The target was prefoldin subunit alpha from the TACK group.

Target sequence: MSEDNIAFLQSLYKYLLDEYNRLNLLKSDLERSIETLKALSKSSEENIGPLILPISTFISLFVEAAKAREVLVLMGGNVYAKMGPEEALKQMKERLEEVNEGIREVSNNLAKVQIELENAQRMVRRAR

Starting minibinder: MFSSFLDEDGFISFLKKIFLDMEERLKRFEESGESGDDEEAEALKKLWLQMKKKLKKMMKEREQ

The two are predicted to dock like this:
Amino acid sequence: MSEDNIAFLQSLYKYLLDEYNRLNLLKSDLERSIETLKALSKSSEENIGPLILPISTFISLFVEAAKAREVLVLMGGNVYAKMGPEEALKQMKERLEEVNEGIREVSNNLAKVQIELENAQRMVRRAR
Amino acid sequence: MFSSFLDEDGFISFLKKIFLDMEERLKRFEESGESGDDEEAEALKKLWLQMKKKLKKMMKEREQ
């Protein structure tokens, strides 16, 4: 029925909108990671500190100064890779490019579904 | 401009692409085994089934 088609298109639109929102959150996370890595790269010769590193509920490590030469990058499935800030920056920028392409694609798909939804609604009104 | 989306062949191709994305996302839910995502996974599976039926119907009508 035409109303079932409208309901389908509305569900599809919501799916695409949720994906769009997920990708924008991921984009924001990648952008923050890139800014942090840029800052680490600029101050790579400077000590970071003092730091408080929690070990457990009862104990935290107090570090007066540390040299942060490497970062841990999540690769997926709770697997992390250790690398320097420059390599991590390259990887985050590559992931950001992929996310931006995904956002553009989902944005285009949202527009297409909206047109189809408007067309389906128009057809129901004309049949009445 | 979205003029290429106006015909039925373009819409079928568009839906196939989304269907494949849904399948990949469902696969990740099954592999993760996270109980906290049960409601989201159920909603996605329901839409995936609706999409599968819609595509099957549209492709069958085109073959005739």

None of these binders was made or assayed, so every structure and outcome below is a prediction.

Candidate 1 combined K17S, R25P and Q50M and was predicted to be neutral, leaving the starting design as the running best. The binder settled into a different pose, losing the salt bridges from its K17 and R25 to target E105 and E19. Binder P25 now lay against target E105, and M50 reached beyond target F8 to L12 and Y15. The new packing may have offset the lost charge pairs.

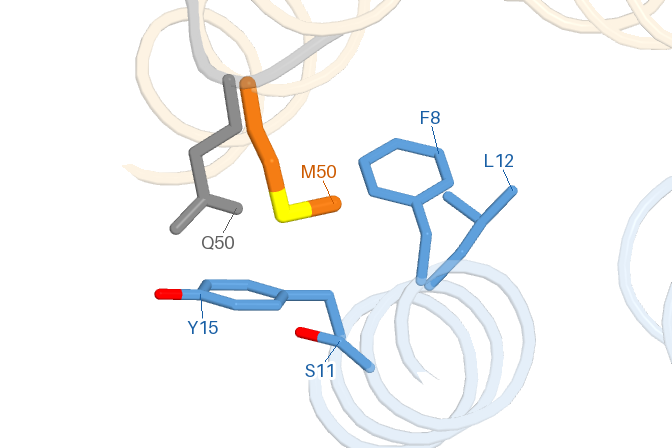
Q50M near target F8, S11, L12 and Y15, with the old binder laid onto the new pose (old side chain gray, new orange, target residues blue). In every panel, a dashed line is a polar contact in that particular model; the discussion ignores those that don't recur across predictions.

Candidate 2, carrying F14Y and K17E, underperformed in silico and could not be placed reliably on the target. In the binder's first helix, F14 had rested against target N109, K112 and V113, while K17 paired with target E105. Putting an acid opposite E105 was a plausible cause, though the added tyrosine hydroxyl could also have contributed.

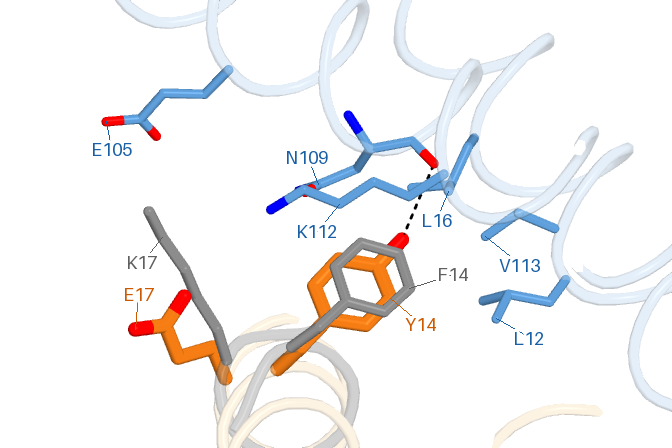
F14Y and K17E beside target E105, N109, K112 and V113.

In candidate 3, F5Y, F14W and L44I were together predicted to be neutral and were not kept. Binder W14 retained the phenylalanine's partners and added a hydrogen bond to target N109. Loop residue 5 moved from target K112 and E116 to I115, and I44 stayed on target Y15. Elsewhere, binder I18 lost target L16 and binder Q50 lost target F8, so gains and losses may have cancelled.

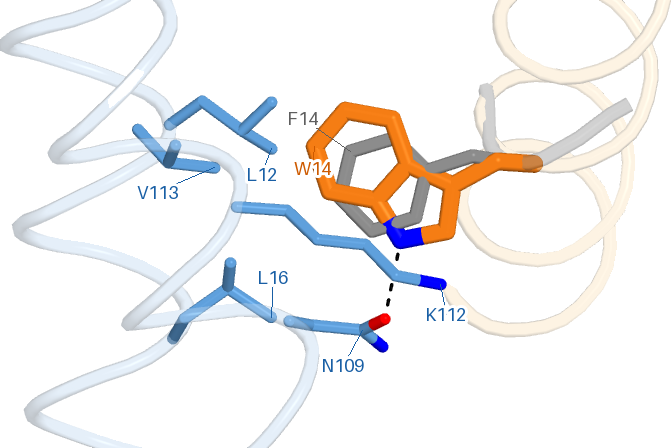
F14W beside target N109, K112 and V113.

Candidate 4 paired F14H with L47F and was predicted to be deleterious, with no dependable pose. Histidine made binder position 14 more polar, while phenylalanine added bulk where L47, in the second helix, had fitted against target S11 and Y15. Either could have disturbed the fit.

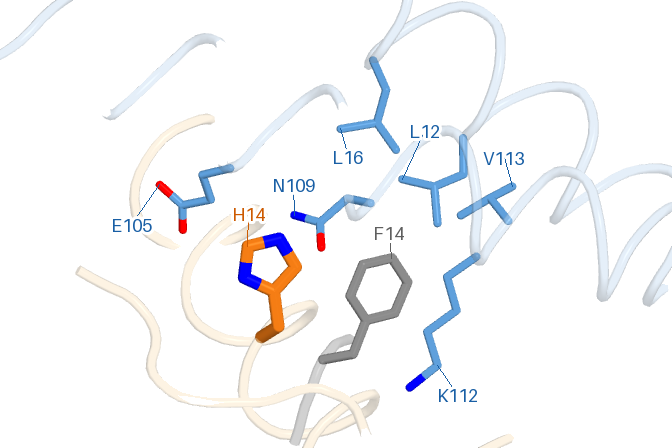
F14H with target L12, L16, N109, K112 and V113.

F2E, the only edit in candidate 5, was predicted to be neutral and was set aside. Binder F2 had lain against target N108 and A111, whereas the glutamate found no lasting partner. That contact near the binder's N-terminus appeared dispensable.

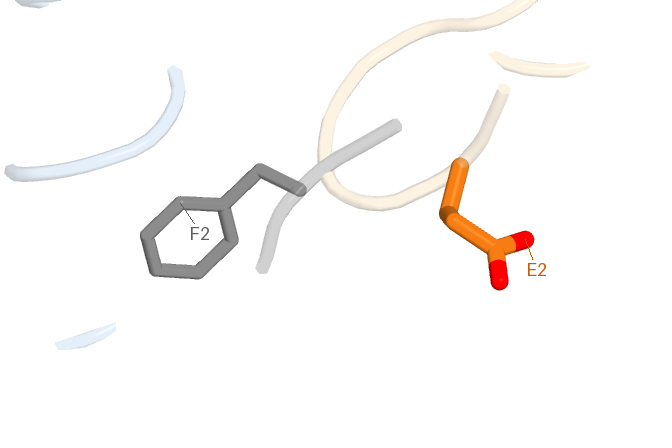
F2E, with the old binder laid onto the new pose and no target residue close enough to draw.

With F14M and R25K, candidate 6 outperformed the starting design in silico by a wide margin and became the running best. Binder M14 met the same target residues as the ring had, N109, K112 and V113, and its flexible nonpolar chain may have fitted them more closely. Binder K25 kept the salt bridge to target E19 and gained a hydrogen bond to target Y15, despite lying near the positive charge of target R22. Neither edit was tried alone, so the gain belonged to the pair.

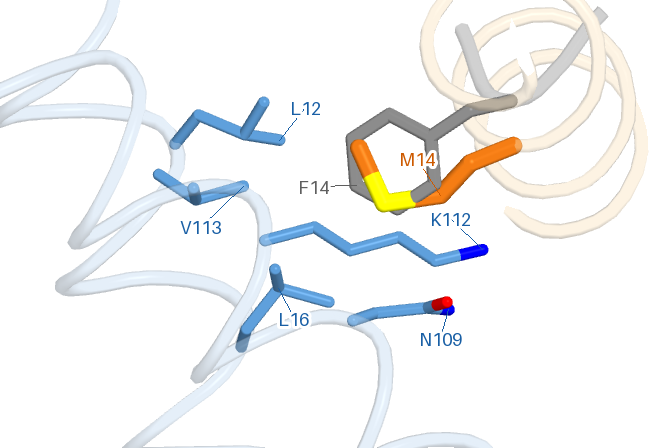
F14M among target L12, L16, N109, K112 and V113.

Candidate 7 introduced M14Q, K17E and K25R and underperformed badly in silico. No trustworthy pose emerged. Glutamine put a polar amide where binder M14 had packed, glutamate again faced target E105, and arginine undid the recent edit at position 25. All three were possible causes.

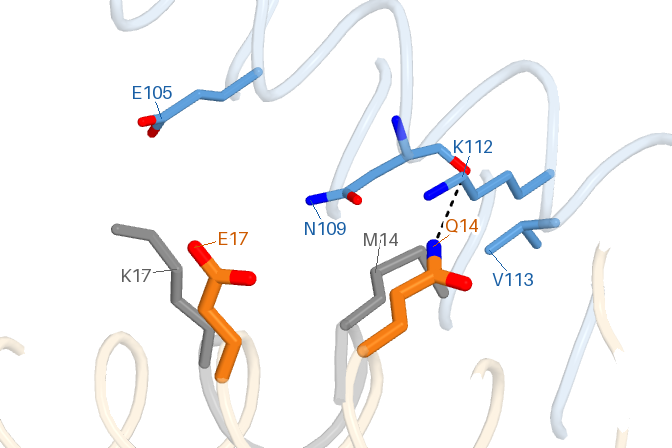
M14Q and K17E near target E105, N109, K112 and V113.

Candidate 8 made the single edit K17R, was predicted to be neutral and was not adopted. The arginine preserved the salt bridge to target E105 without the lysine's packing against it. Either basic side chain seemed to serve there.

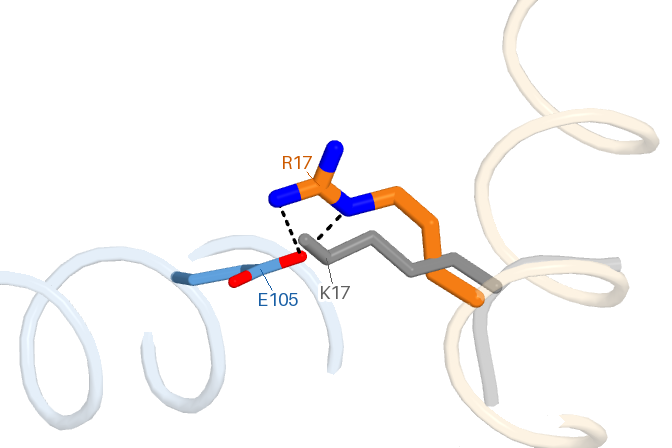
K17R opposite target E105.

For candidate 9, F11H and I18E were predicted to be strongly deleterious, and the binder's placement became uncertain. In the first helix, binder F11 had leaned on target E116, and I18 had sat among the target's hydrophobic side chains around L12. Burying a carboxylate there would probably be costly, although the histidine's share could not be separated.

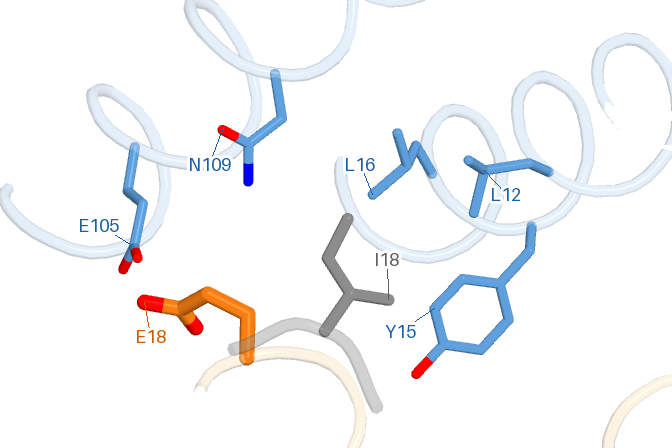
I18E near target L12, Y15 and L16, with the variant laid onto the earlier design's pose.

Candidate 10, with M51F alone, underperformed the running best in silico. Like the methionine, the ring in the second helix touched target F8 and L12. Binder L15 gained contact with target F8, while binder Q50 lost it. The larger, stiffer side chain may have crowded this patch.

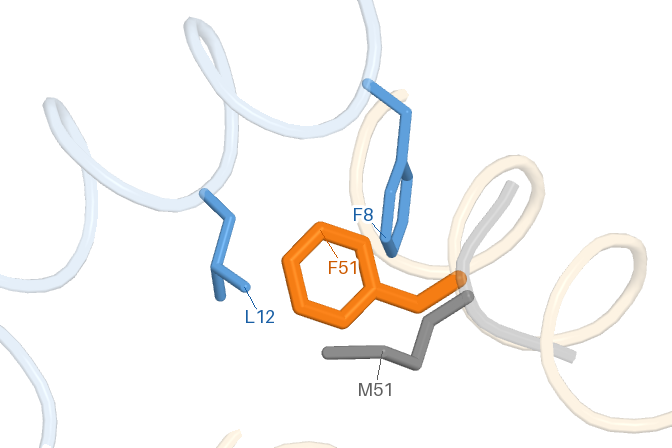
M51F against target F8 and L12.

M22Y and K25E, combined in candidate 11, were predicted to be severely deleterious and gave no credible pose. Binder M22 had packed against target Y15, and K25 had engaged both Y15 and E19. Charge reversal opposite target E19 was a likely liability, and the bulkier tyrosine may have compounded it.

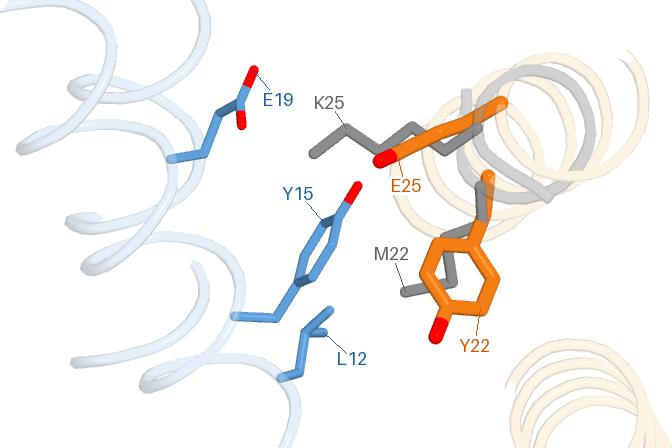
K25E and M22Y near target L12, Y15 and E19.

Candidate 12 carried D9H, which was predicted to be neutral, so the running best stood. Neither side chain at this first-helix position held a steady contact with the target, consistent with the lack of effect.

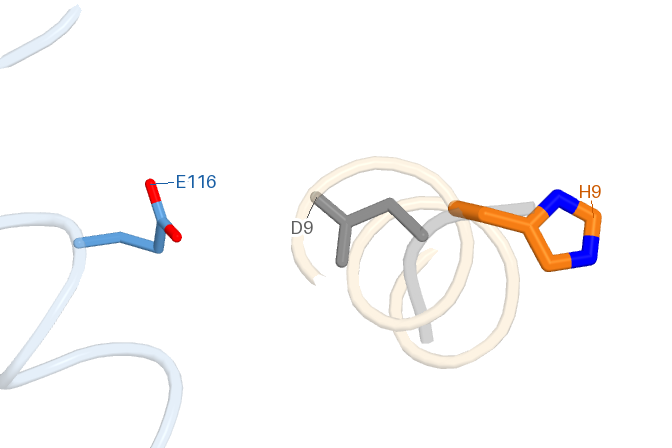
D9H with target E116.

Candidate 13, bearing M51V, outperformed the running best in silico and replaced it. Binder V51 kept the contact with target F8 but no longer reached target L12. The contacts alone did not explain the gain. Taken with M51F, it suggested that a compact side chain let the second helix sit more comfortably on the target.

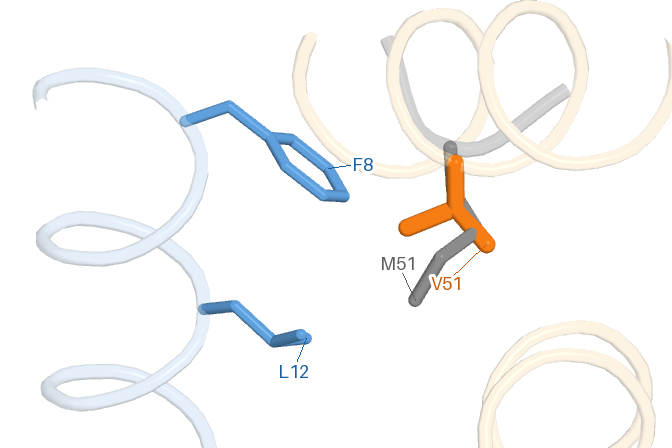
M51V beside target F8 and L12.

In candidate 14, F11A, M14N and K25S were predicted to be highly deleterious. The pose shifted, binder A11 lost target E116, and N14 traded the methionine's packing for a hydrogen bond to target K112. Binder S25 formed hydrogen bonds to target Y15 and E19 but could not form a salt bridge. Binder D21 also bonded to target Y15, and binder I18 reached target N109, while binder K54 lost its bond to target N5. The new hydrogen bonds apparently could not repay the lost packing and charge pairing.

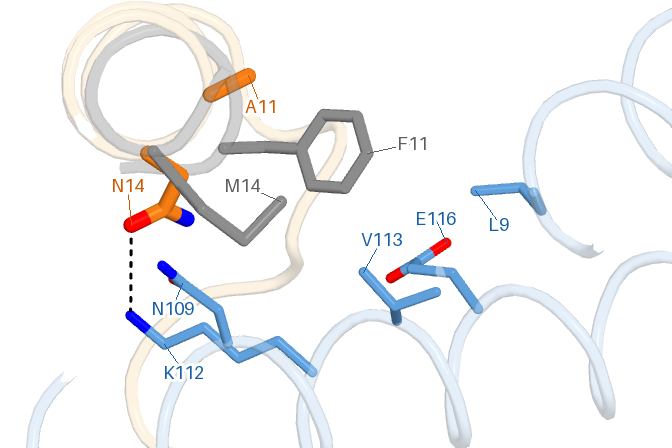
M14N and F11A near target L9, N109, K112, V113 and E116.

Candidate 15 tried Q50A, an edit predicted to be neutral and not carried forward. The alanine still touched target F8, suggesting that the glutamine's amide contributed little.

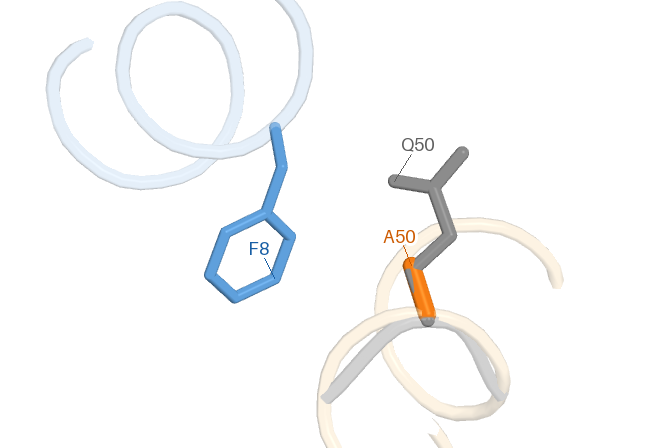
Q50A next to target F8.

Candidate 16 brought together K17R, K54M and L55I and outperformed in silico, becoming the running best. Binder R17 both packed against target E105 and formed a salt bridge with it. Binder M54 gave up the lysine's hydrogen bond to target N5 but stayed on target F8, whose ring should suit a nonpolar neighbour. Position 55 made no stable target contact before or after. Since K17R had been neutral in an earlier background, K54M was a plausible contributor, but it was never isolated.

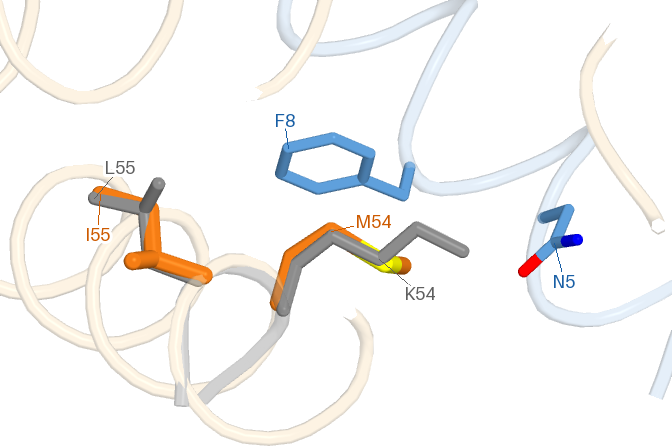
K54M and L55I near target N5 and F8.

Candidate 16 was the best design overall. It carried F14M, K17R, R25K, M51V, K54M and L55I, had a confidently modelled interface, and far outperformed the starting design in silico.

Final sequence: MFSSFLDEDGFISMLKRIFLDMEEKLKRFEESGESGDDEEAEALKKLWLQVKKMIKKMMKEREQ

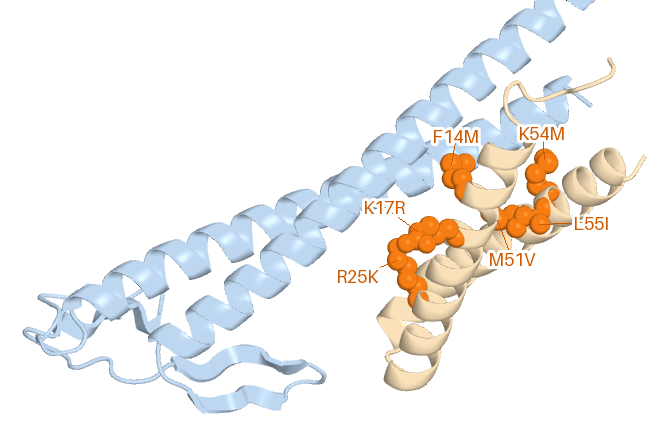
The final complex, with the target pale blue, the binder pale orange and side chains that differ from the start as orange spheres.

Against this target, the predictions favored nonpolar packing flanked by complementary charges. In the binder's first helix, F11 covered target L9, V113 and E116, M14 covered target N109, K112 and V113, and I18 met target L12 and L16. Binder M22, L44 and L47 gathered around target Y15, while binder L15, Q50, V51 and M54 surrounded target F8. Position 51 did best with a compact hydrophobe, and methionine at 54 was part of a favored combination. Lysine or arginine at 17 suited target E105, and lysine at 25 suited target E19 and Y15. The binder's N-terminal loop added backbone hydrogen bonds to target E116 and N119, while positions 2, 9 and 50 tolerated the edits tried.

The predictions disfavored phenylalanine at binder position 51. They also disfavored candidates with glutamate at 17 or 25, histidine or alanine at 11, glutamate at 18, or tyrosine, histidine, glutamine or asparagine at 14, although each of those edits was only seen alongside others.